# Antibody mutations at the surface of a MutS-like domain

The target is the DNA mismatch repair protein MutS-like N-terminal domain-containing protein.

Target sequence (residues cited without a prefix): MKIDEKLDLLNQYQGILLFREGLFLRAYNQSAYILNEILGQQLKLKFYQAAGARNQWIVKCGFPANKINERLPGAALTSFGYRIAGDFDLTDYGQWFGRRCLEENEMNEMAKADSESLLTTSRRRRSSRCI

Starting antibody Fv (heavy chain H: and light chain L:, each numbered sequentially): VH: QVQLQQSGAELVRPGASVTLSCKASGYSKKISNIHWVKQTPVHGLEWIGTIQQILGTTAYNQKFKGKAILTAGKSSSTAYMELRSLTSEDSAVYYCTGQVYAVVYWGQGTLVTVSA VL: DVVMTQTPLSLPVSLGDQASISCRSSQSLVDEDVEIYFHWYLQKPGQSPNLLIYKTSNRASGVPDRFSGSGSGTDFTLKISRVEAEDLGVYFCSQSLYPPHTFGGGTKLEIK

Folding the sequences together gives this model.
């Protein structure tokens, strides 16, 4: 399933979608927000621009699929992974996304600057800022 | 400080039920997943099950299905375990345990004694 | 269920001795990508269990460096380079990869 198809499902669903990707279950965008900020799952976040979704910024997190019953008991099986229905409060999602994306981008810029100071000169293009 | 505070010791008769509680206190108001563990001298530590306190959903060790029922309080600061149809085999210390960020916490334990 | 077998059941030591505790799982605990979901707990007299080592070799916060964990697959070892009085108690290994989570039977570290 391509990233734009996953995002389309997410935009139509009220709750959490988990997509099986190899040995992991992945959550995107509002599902990643719900897992971490509402359900306290403390999963590592990765922000990136998705070429397959018109270069929009997206967030993902995940965990090993065999942890589903421990982390999220009662999740319903689907053809693509799992889902958890619910009317979760997304009031702060937009602000959370913007803040966390900038924090992760700033950390990445610092790490790349340190790496470049230790290595020979190399250039790479920077993505546009988070929105 | 985050602490898991469990209810006091229970002396109960065979065939009765008992409900144990586990309350998170300190800076964190919610530990999202609470696990329950049984300890006896003979069998050591046995995982009973887990509850996701926000969702109210549970997963059980098959050995404890029908024996233990895990629930969460309305505030989601307290987790409960009901032990049903008690026998002498249920006499044990019961712990709750949970994780706040990278730190794992255990409650102090609740002694349940089943005696005729 | 994954059976966790600890040896020895009792380990008498003198203070300052090295100590070694073994744990064997009935199935491999290797996560395909990175992590081995194998842990050590210490239960001191009159206390609840406390996490000592997580994911085979990582010391929990506040655990002194005289504790080291190692192993892979089915065989795991906890070593204490110099036993101190505060190290006495019962050590449990555990696995959290395959439900249900299971624990070893315990090893009592005690004074000779």
């Amino acid at each position: 399933m391509k990233i734009d198809e996953k995002l389309d499902l997410l935009n139509q669903y009220q709750g959490i979608l988990l997509f099986r990707e190899g040995l992991f279950l992945r959550a995107y965008n509002q599902s990643a927000y719900i897992l971490n900020e509402i359900l306290g799952q403390q999963l590592k976040l990765k922000f990136y621009q998705a070429a397959g979704a018109r270069n929009q910024w997206i967030v993902k997190c995940g965990f090993p699929a065999n942890k589903i019953n421990e982390r999220l008991p009662g999740a319903a099986l689907t053809s693509f992974g799992y889902r958890i229905a619910g009317d979760f409060d997304l009031t702060d999602y937009g602000q959370w996304f913007g803040r966390r994306c900038l924090e992760e981008n700033e950390m990445n810029e610092m790490a790349k600057a340190d790496s470049e100071s230790l290595l020979t000169t190399s250039r790479r293009r920077r993505s546009s800022r988070c929105i | 400080q985050v602490q898991l505070q469990q209810s006091g010791a229970e002396l109960v008769r065979p065939g009765a039920s008992v409900t144990l509680s586990c309350k998170a206190s300190g800076y964190s108001k919610k530990i999202s997943n609470i696990h329950w563990v049984k300890q006896t001298p003979v069998h050591g530590l046995e995982w009973i099950g887990t509850i996701q306190q926000i969702l109210g959903t549970t997963a059980y060790n098959q050995k404890f299905k029908g024996k233990a029922i895990l629930t969460a309080g309305k505030s989601s600061s307290t987790a409960y375990m009901e032990l049903r149809s008690l026998t002498s085999e249920d006499s044990a210390v019961y712990y709750c345990t949970g994780q706040v960020y990278a730190v794992v916490y255990w409650g102090q334990g609740t002694l349940v004694t089943v005696s005729a | 269920d994954v059976v966790m077998t600890q040896t020895p059941l009792s380990l008498p030591v003198s203070l300052g001795d090295q100590a070694s505790i073994s744990c064997r799982s009935s199935q491999s605990l290797v996560d395909e990508d990175v992590e081995i979901y194998f842990h050590w707990y210490l239960q001191k007299p009159g206390q609840s269990p406390n996490l000592l080592i997580y994911k085979t070799s990582n010391r929990a916060s506040g655990v002194p460096d005289r504790f080291s964990g190692s192993g892979s697959g089915t065989d795991f070892t906890l070593k204490i380079s110099r036993v101190e009085a505060e190290d006495l108690g019962v050590y449990f290994c555990s696995q959290s990869l395959y439900p249900p989570h299971t624990f070893g039977g315990g090893t009592k570290l005690e004074i000779k």

Nothing here is measured; all structures and effects on binding are computed predictions.

## The heavy-chain loops and the light-chain periphery

Round 1 pairs N to S at position H:33 with T to Y at position H:58, for a large predicted loss against the starting design, which remains the parent. H:N33 hydrogen-bonds to Q41 and the backbone of E70 and R71, while H:T58 only grazes P73. The variant cannot be placed reliably. Serine may be too short to span those partners, although the bulky tyrosine could also be responsible.

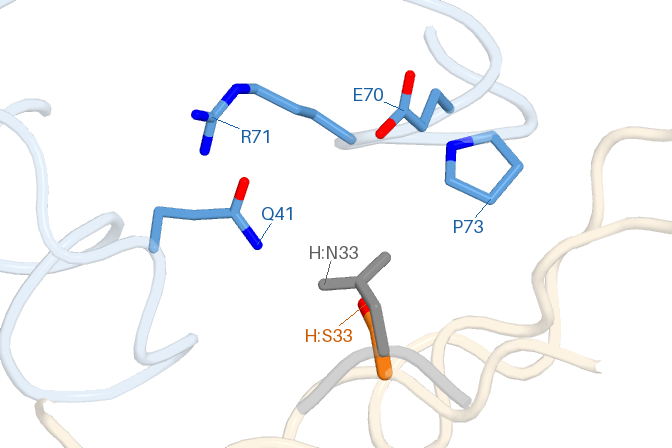
N to S at position H:33, with the old side chain gray, the new one orange, and target residues Q41, E70, R71 and P73 blue. The close-ups each come from a single predicted structure, whose polar contacts are dashed; a bond that most other predictions lack is treated as absent in the text.

In round 2, T to R at position H:50 is predicted to destabilize the complex severely. The threonine rests against E70, and arginine yields no dependable binding geometry. Although its charge complements glutamate, it probably needs more room than this site offers.

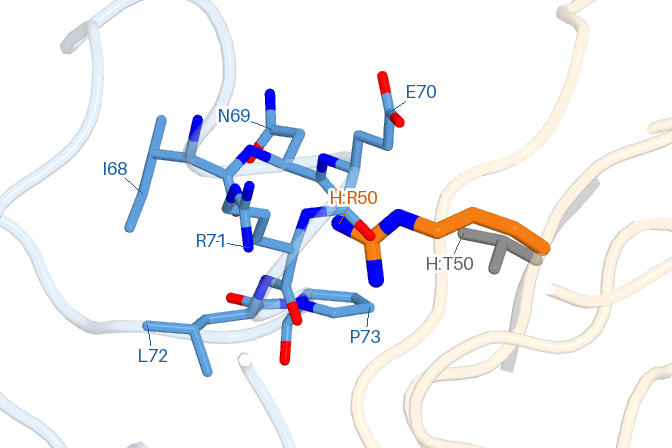
T to R at position H:50, overlaid on the parent's pose near N69, E70 and P73.

Round 3 combines E to D at position L:35 with T to D at position L:56, and the predicted loss is large. Neither original residue touches the target consistently, and the variant's placement is uncertain, so contacts leave this result unexplained.

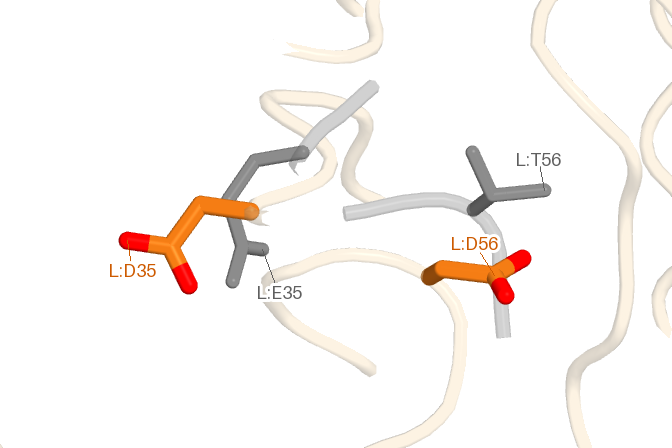
E to D at position L:35 and T to D at position L:56, with no target residue close enough to draw.

L to E at position H:55, in round 4, brings a steep predicted loss. Leucine lies against a hydrophobic cluster of L39, I84 and F88, whereas the variant finds no convincing fit. Glutamate there would presumably shed water without gaining a partner for its charge.

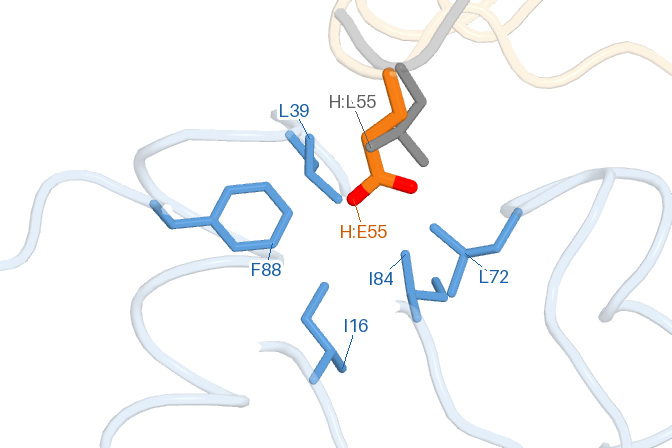
L to E at position H:55, overlaid on the parent's pose near L39, I84 and F88.

Round 5 introduces T to H at position H:57 and L to T at position L:97, which together are predicted to destabilize the complex greatly. H:T57 leans on P73 and hydrogen-bonds to its backbone; L:L97 merely brushes N66. Histidine may not reproduce threonine's compact polar contact, but the variant lacks a trustworthy structure and neither mutation is isolated.

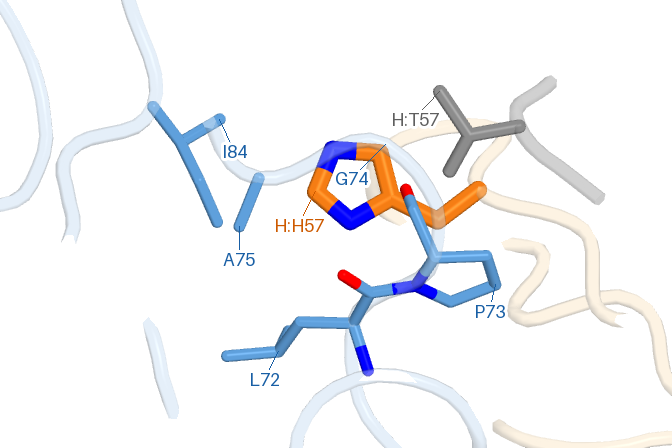
T to H at position H:57, overlaid on the parent's pose near L72, P73 and G74.

## The base of CDR-H3 and the flanks of CDR-H2

In round 6, V to T at position H:104 is predicted to stabilize the complex, and the variant becomes the parent. A hydroxyl replaces a methyl group with little change in shape. Neither residue holds a lasting contact with the target, so the interface offers no direct explanation.

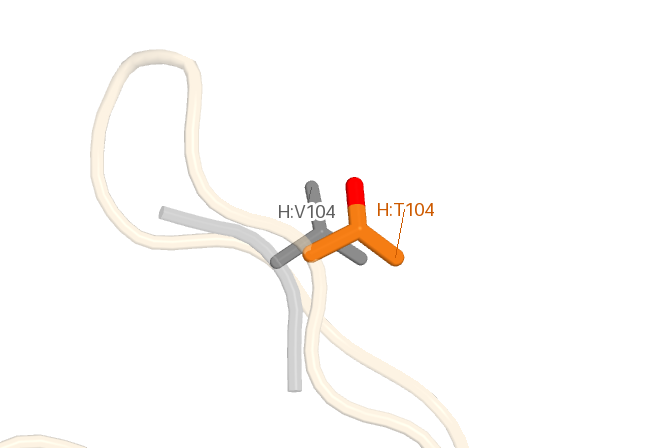
V to T at position H:104, with no target residue close enough to draw.

Round 7, T to W at position H:50, gives a large predicted loss. In this parent the threonine lightly touches N69, E70 and P73; with tryptophan, no reliable arrangement emerges. Arginine and tryptophan differ chemically yet fare alike, suggesting that size is the constraint.

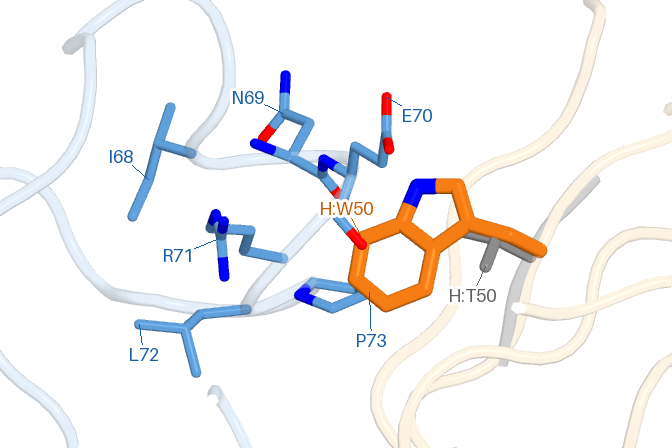
T to W at position H:50, overlaid on the parent's pose near N69, E70 and P73.

With A to P at position H:59, round 8 is predicted to destabilize the complex strongly. Alanine skims N69 and P73, whereas proline keeps no regular target contact and the antibody sits differently. Proline's constrained backbone and missing amide hydrogen may distort this flank of CDR-H2.

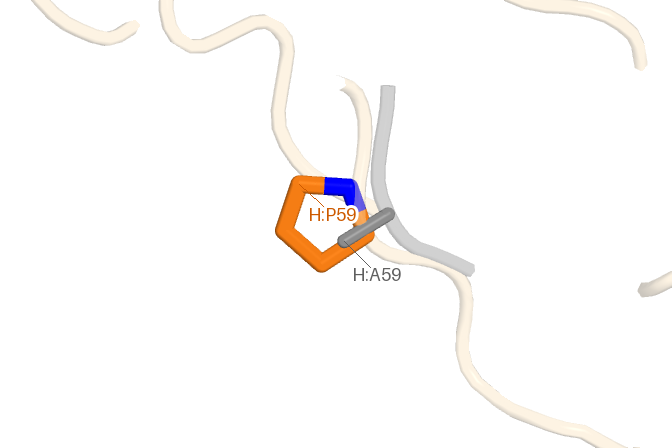
A to P at position H:59, with the parent overlaid on the new pose and no target residue close enough to draw.

Round 9 makes A to W at position H:59, again at a large predicted loss. Alanine's light contacts give way to an uncertain placement. An indole ring probably cannot fit so near N69 and P73, so this position seems to need both small size and an ordinary backbone.

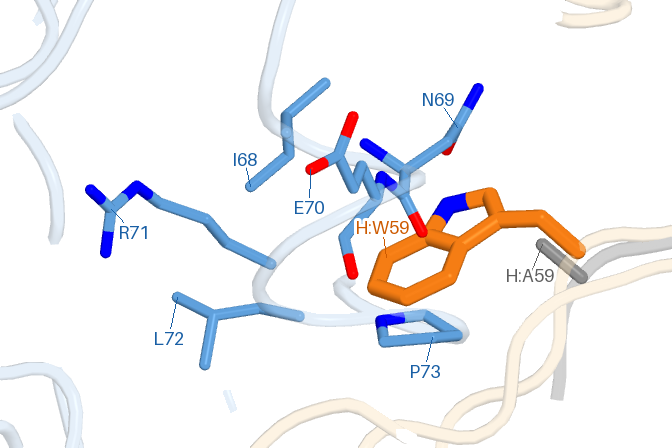
A to W at position H:59, overlaid on the parent's pose near N69, E70 and P73.

## CDR-L3 and the heavy-chain loop tips

Round 10 joins I to V at position H:54 with L to F at position L:97, for a predicted gain, and both are carried forward. Valine preserves isoleucine's packing with I38 and L39, while phenylalanine settles against N66, which leucine scarcely reaches. The broad ring is a plausible source of the gain, but the two contributions cannot be separated.

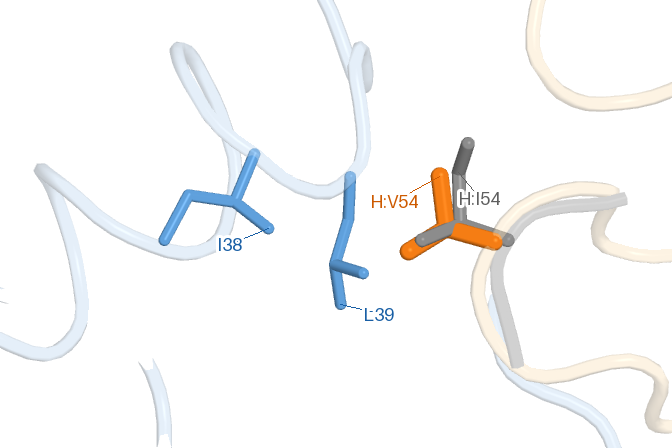
I to V at position H:54, beside I38 and L39.

P to L at position L:99, in round 11, is predicted to stabilize the complex and enters the parent. Proline makes no sustained target contact, but leucine nestles against N69 and E70, and the backbone of L:F97 gains a hydrogen bond to N66. Leucine likely adds reach, and removing proline may also let the loop adjust.

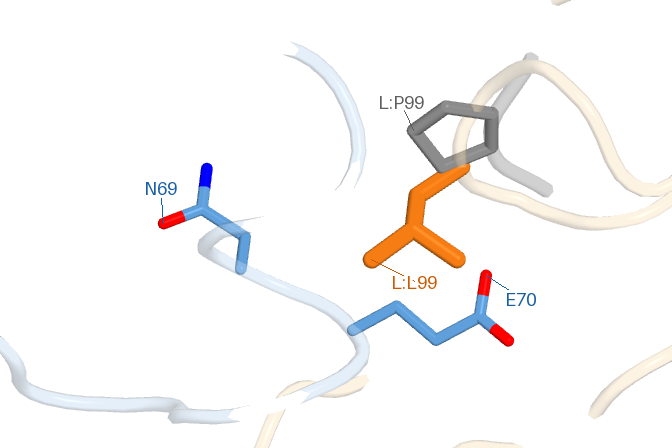
P to L at position L:99, beside N69 and E70.

Round 12 couples Q to N at position H:52 with F to K at position L:97, and a large predicted loss follows. H:Q52 touches L39 and hydrogen-bonds to its backbone, while L:F97 engages N66 through packing and a backbone hydrogen bond. The variant has no credible placement. Asparagine may fall short of L39, flexible lysine may substitute poorly for a flat ring, or both.

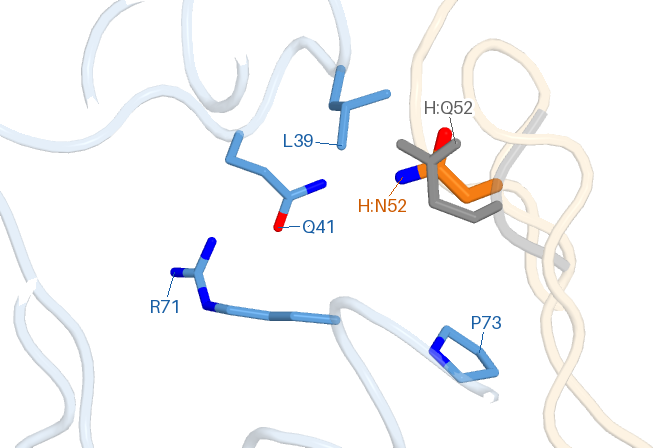
Q to N at position H:52, overlaid on the parent's pose near L39, Q41, R71 and P73.

In round 13, L to Y at position L:99 is predicted to destabilize the complex sharply. Tyrosine retains the contact with N69 but gives up E70. Elsewhere, H:Q99 loses its backbone hydrogen bond to Q42 and L:V34 leaves P64, although H:Q52 gains packing with P73 and L:H101 with E70. The longer, rigid side chain may shift the antibody as a whole.

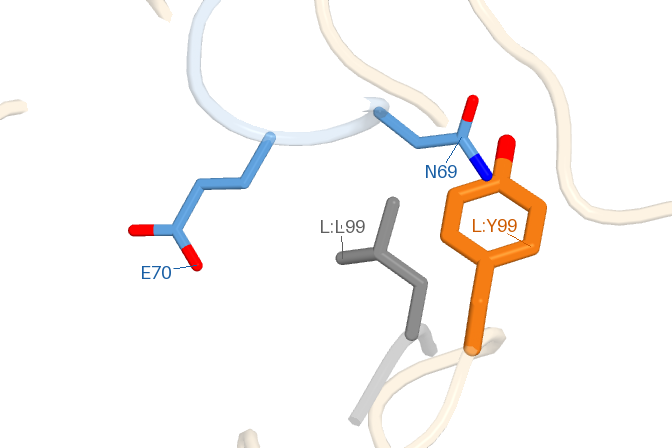
L to Y at position L:99, beside N69 and E70.

Round 14 applies Y to S at position H:101 and F to P at position L:97; the predicted loss is large. H:Y101 holds Q42 by packing and a backbone hydrogen bond, whereas serine hardly meets it. Proline still lies against N66 but lacks the backbone hydrogen bond. The contacts of H:Q99 with Q42, H:A59 with P73 and the packing of H:Q52 with L39 also lapse, despite new packing at R71 and P73. Either mutation could drive this rearrangement.

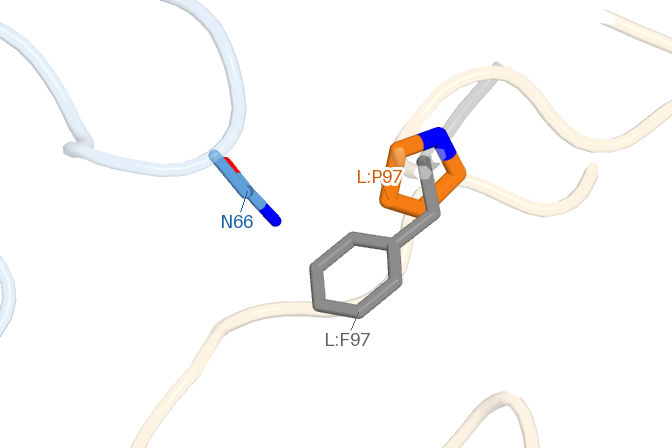
F to P at position L:97, beside N66, with the parent overlaid on the new pose.

## The edge of CDR-H2 and the CDR1 loops

T to A at position H:58, in round 15, leaves predicted stability essentially unchanged, and the parent keeps threonine. Both residues only graze P73, so the hydroxyl appears dispensable. This does not establish whether the much larger tyrosine of round 1 is tolerated.

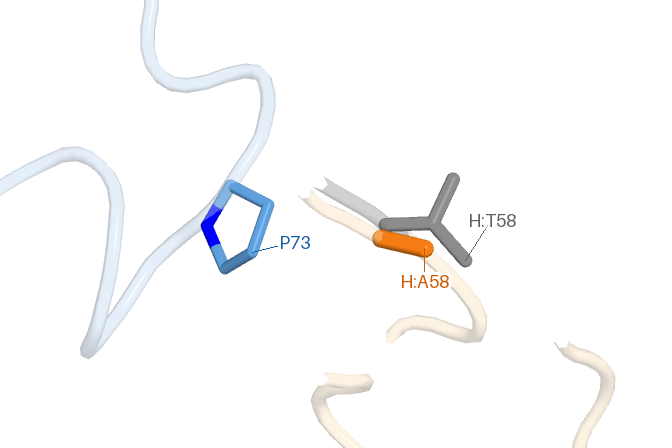
T to A at position H:58, beside P73.

Round 16 combines N to L at position H:33 with Y to E at position L:37, giving a severe predicted loss. H:N33 bridges Q41, E70 and R71, and L:Y37 lies along K67; the variant cannot be positioned with confidence. Leucine's side chain cannot hydrogen-bond, and glutamate offers K67 a charge but removes the ring. Both replacements of H:N33 are consistent with a need for its amide, though neither is tested alone.

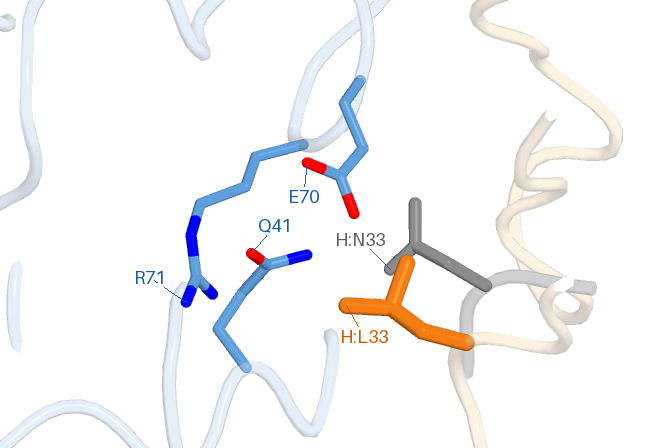
N to L at position H:33, with Q41, E70 and R71.

In round 17, H to R at position H:35 is predicted to destabilize the complex greatly and is not retained. Histidine rests against E70, but arginine finds no steady partner. The backbone hydrogen bonds of H:Q99 to Q42 and L:F97 to N66 disappear, as does the packing of H:A59 with P73, while H:Q52 gains packing with P73 and L:H101 with E70. As at H:50, fit near E70 seems to matter more than opposite charge.

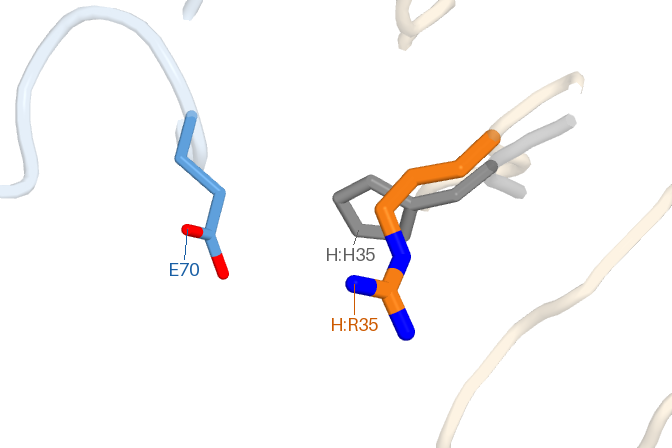
H to R at position H:35, with E70.

## The interface as a whole

The best design is the parent established in round 11, a large predicted gain over the start. It carries I to V at position H:54, V to T at position H:104, L to F at position L:97 and P to L at position L:99.

Final sequence: VH: QVQLQQSGAELVRPGASVTLSCKASGYSKKISNIHWVKQTPVHGLEWIGTIQQVLGTTAYNQKFKGKAILTAGKSSSTAYMELRSLTSEDSAVYYCTGQVYAVTYWGQGTLVTVSA VL: DVVMTQTPLSLPVSLGDQASISCRSSQSLVDEDVEIYFHWYLQKPGQSPNLLIYKTSNRASGVPDRFSGSGSGTDFTLKISRVEAEDLGVYFCSQSFYLPHTFGGGTKLEIK

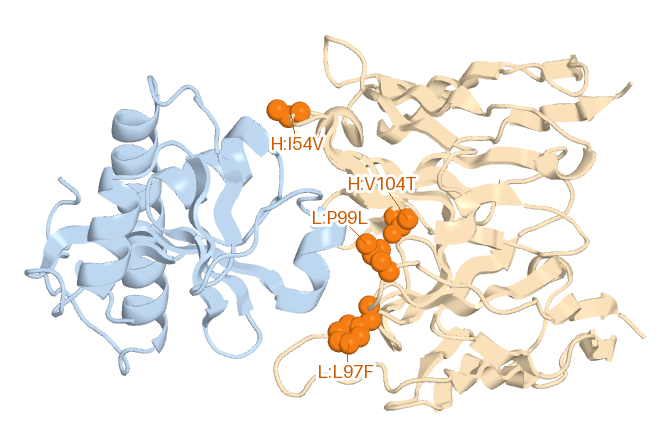
The whole final complex, with the target pale blue, the antibody pale orange and side chains that differ from the start as orange spheres.

The predictions favor aliphatic side chains at H:54 and H:55 over the hydrophobic surface of I38, L39, I84 and F88. Around them, polar H:S32, H:N33, H:Q52 and H:T57 hydrogen-bond to the target's backbone, while the backbones of H:Q99 and H:Y101 hold Q42. E70 is enclosed by H:H35, a small H:T50, a medium-sized hydrophobic L:L99 and a hydrogen bond from L:H101. Aromatic L:F97 and L:Y37 cover N66 and K67, and L:D33 and L:V34 extend the interface to L23, F24 and P64. Threonine is preferred to valine at H:104, without a contact to explain it.

The same predictions argue against negative charge at H:55, arginine at H:35 or H:50 despite the nearby E70, large aromatic rings at H:50, H:59 or L:99, and proline at H:59. They favor a binder that keeps its hydrogen bonds and adds closely fitted packing along CDR-L3.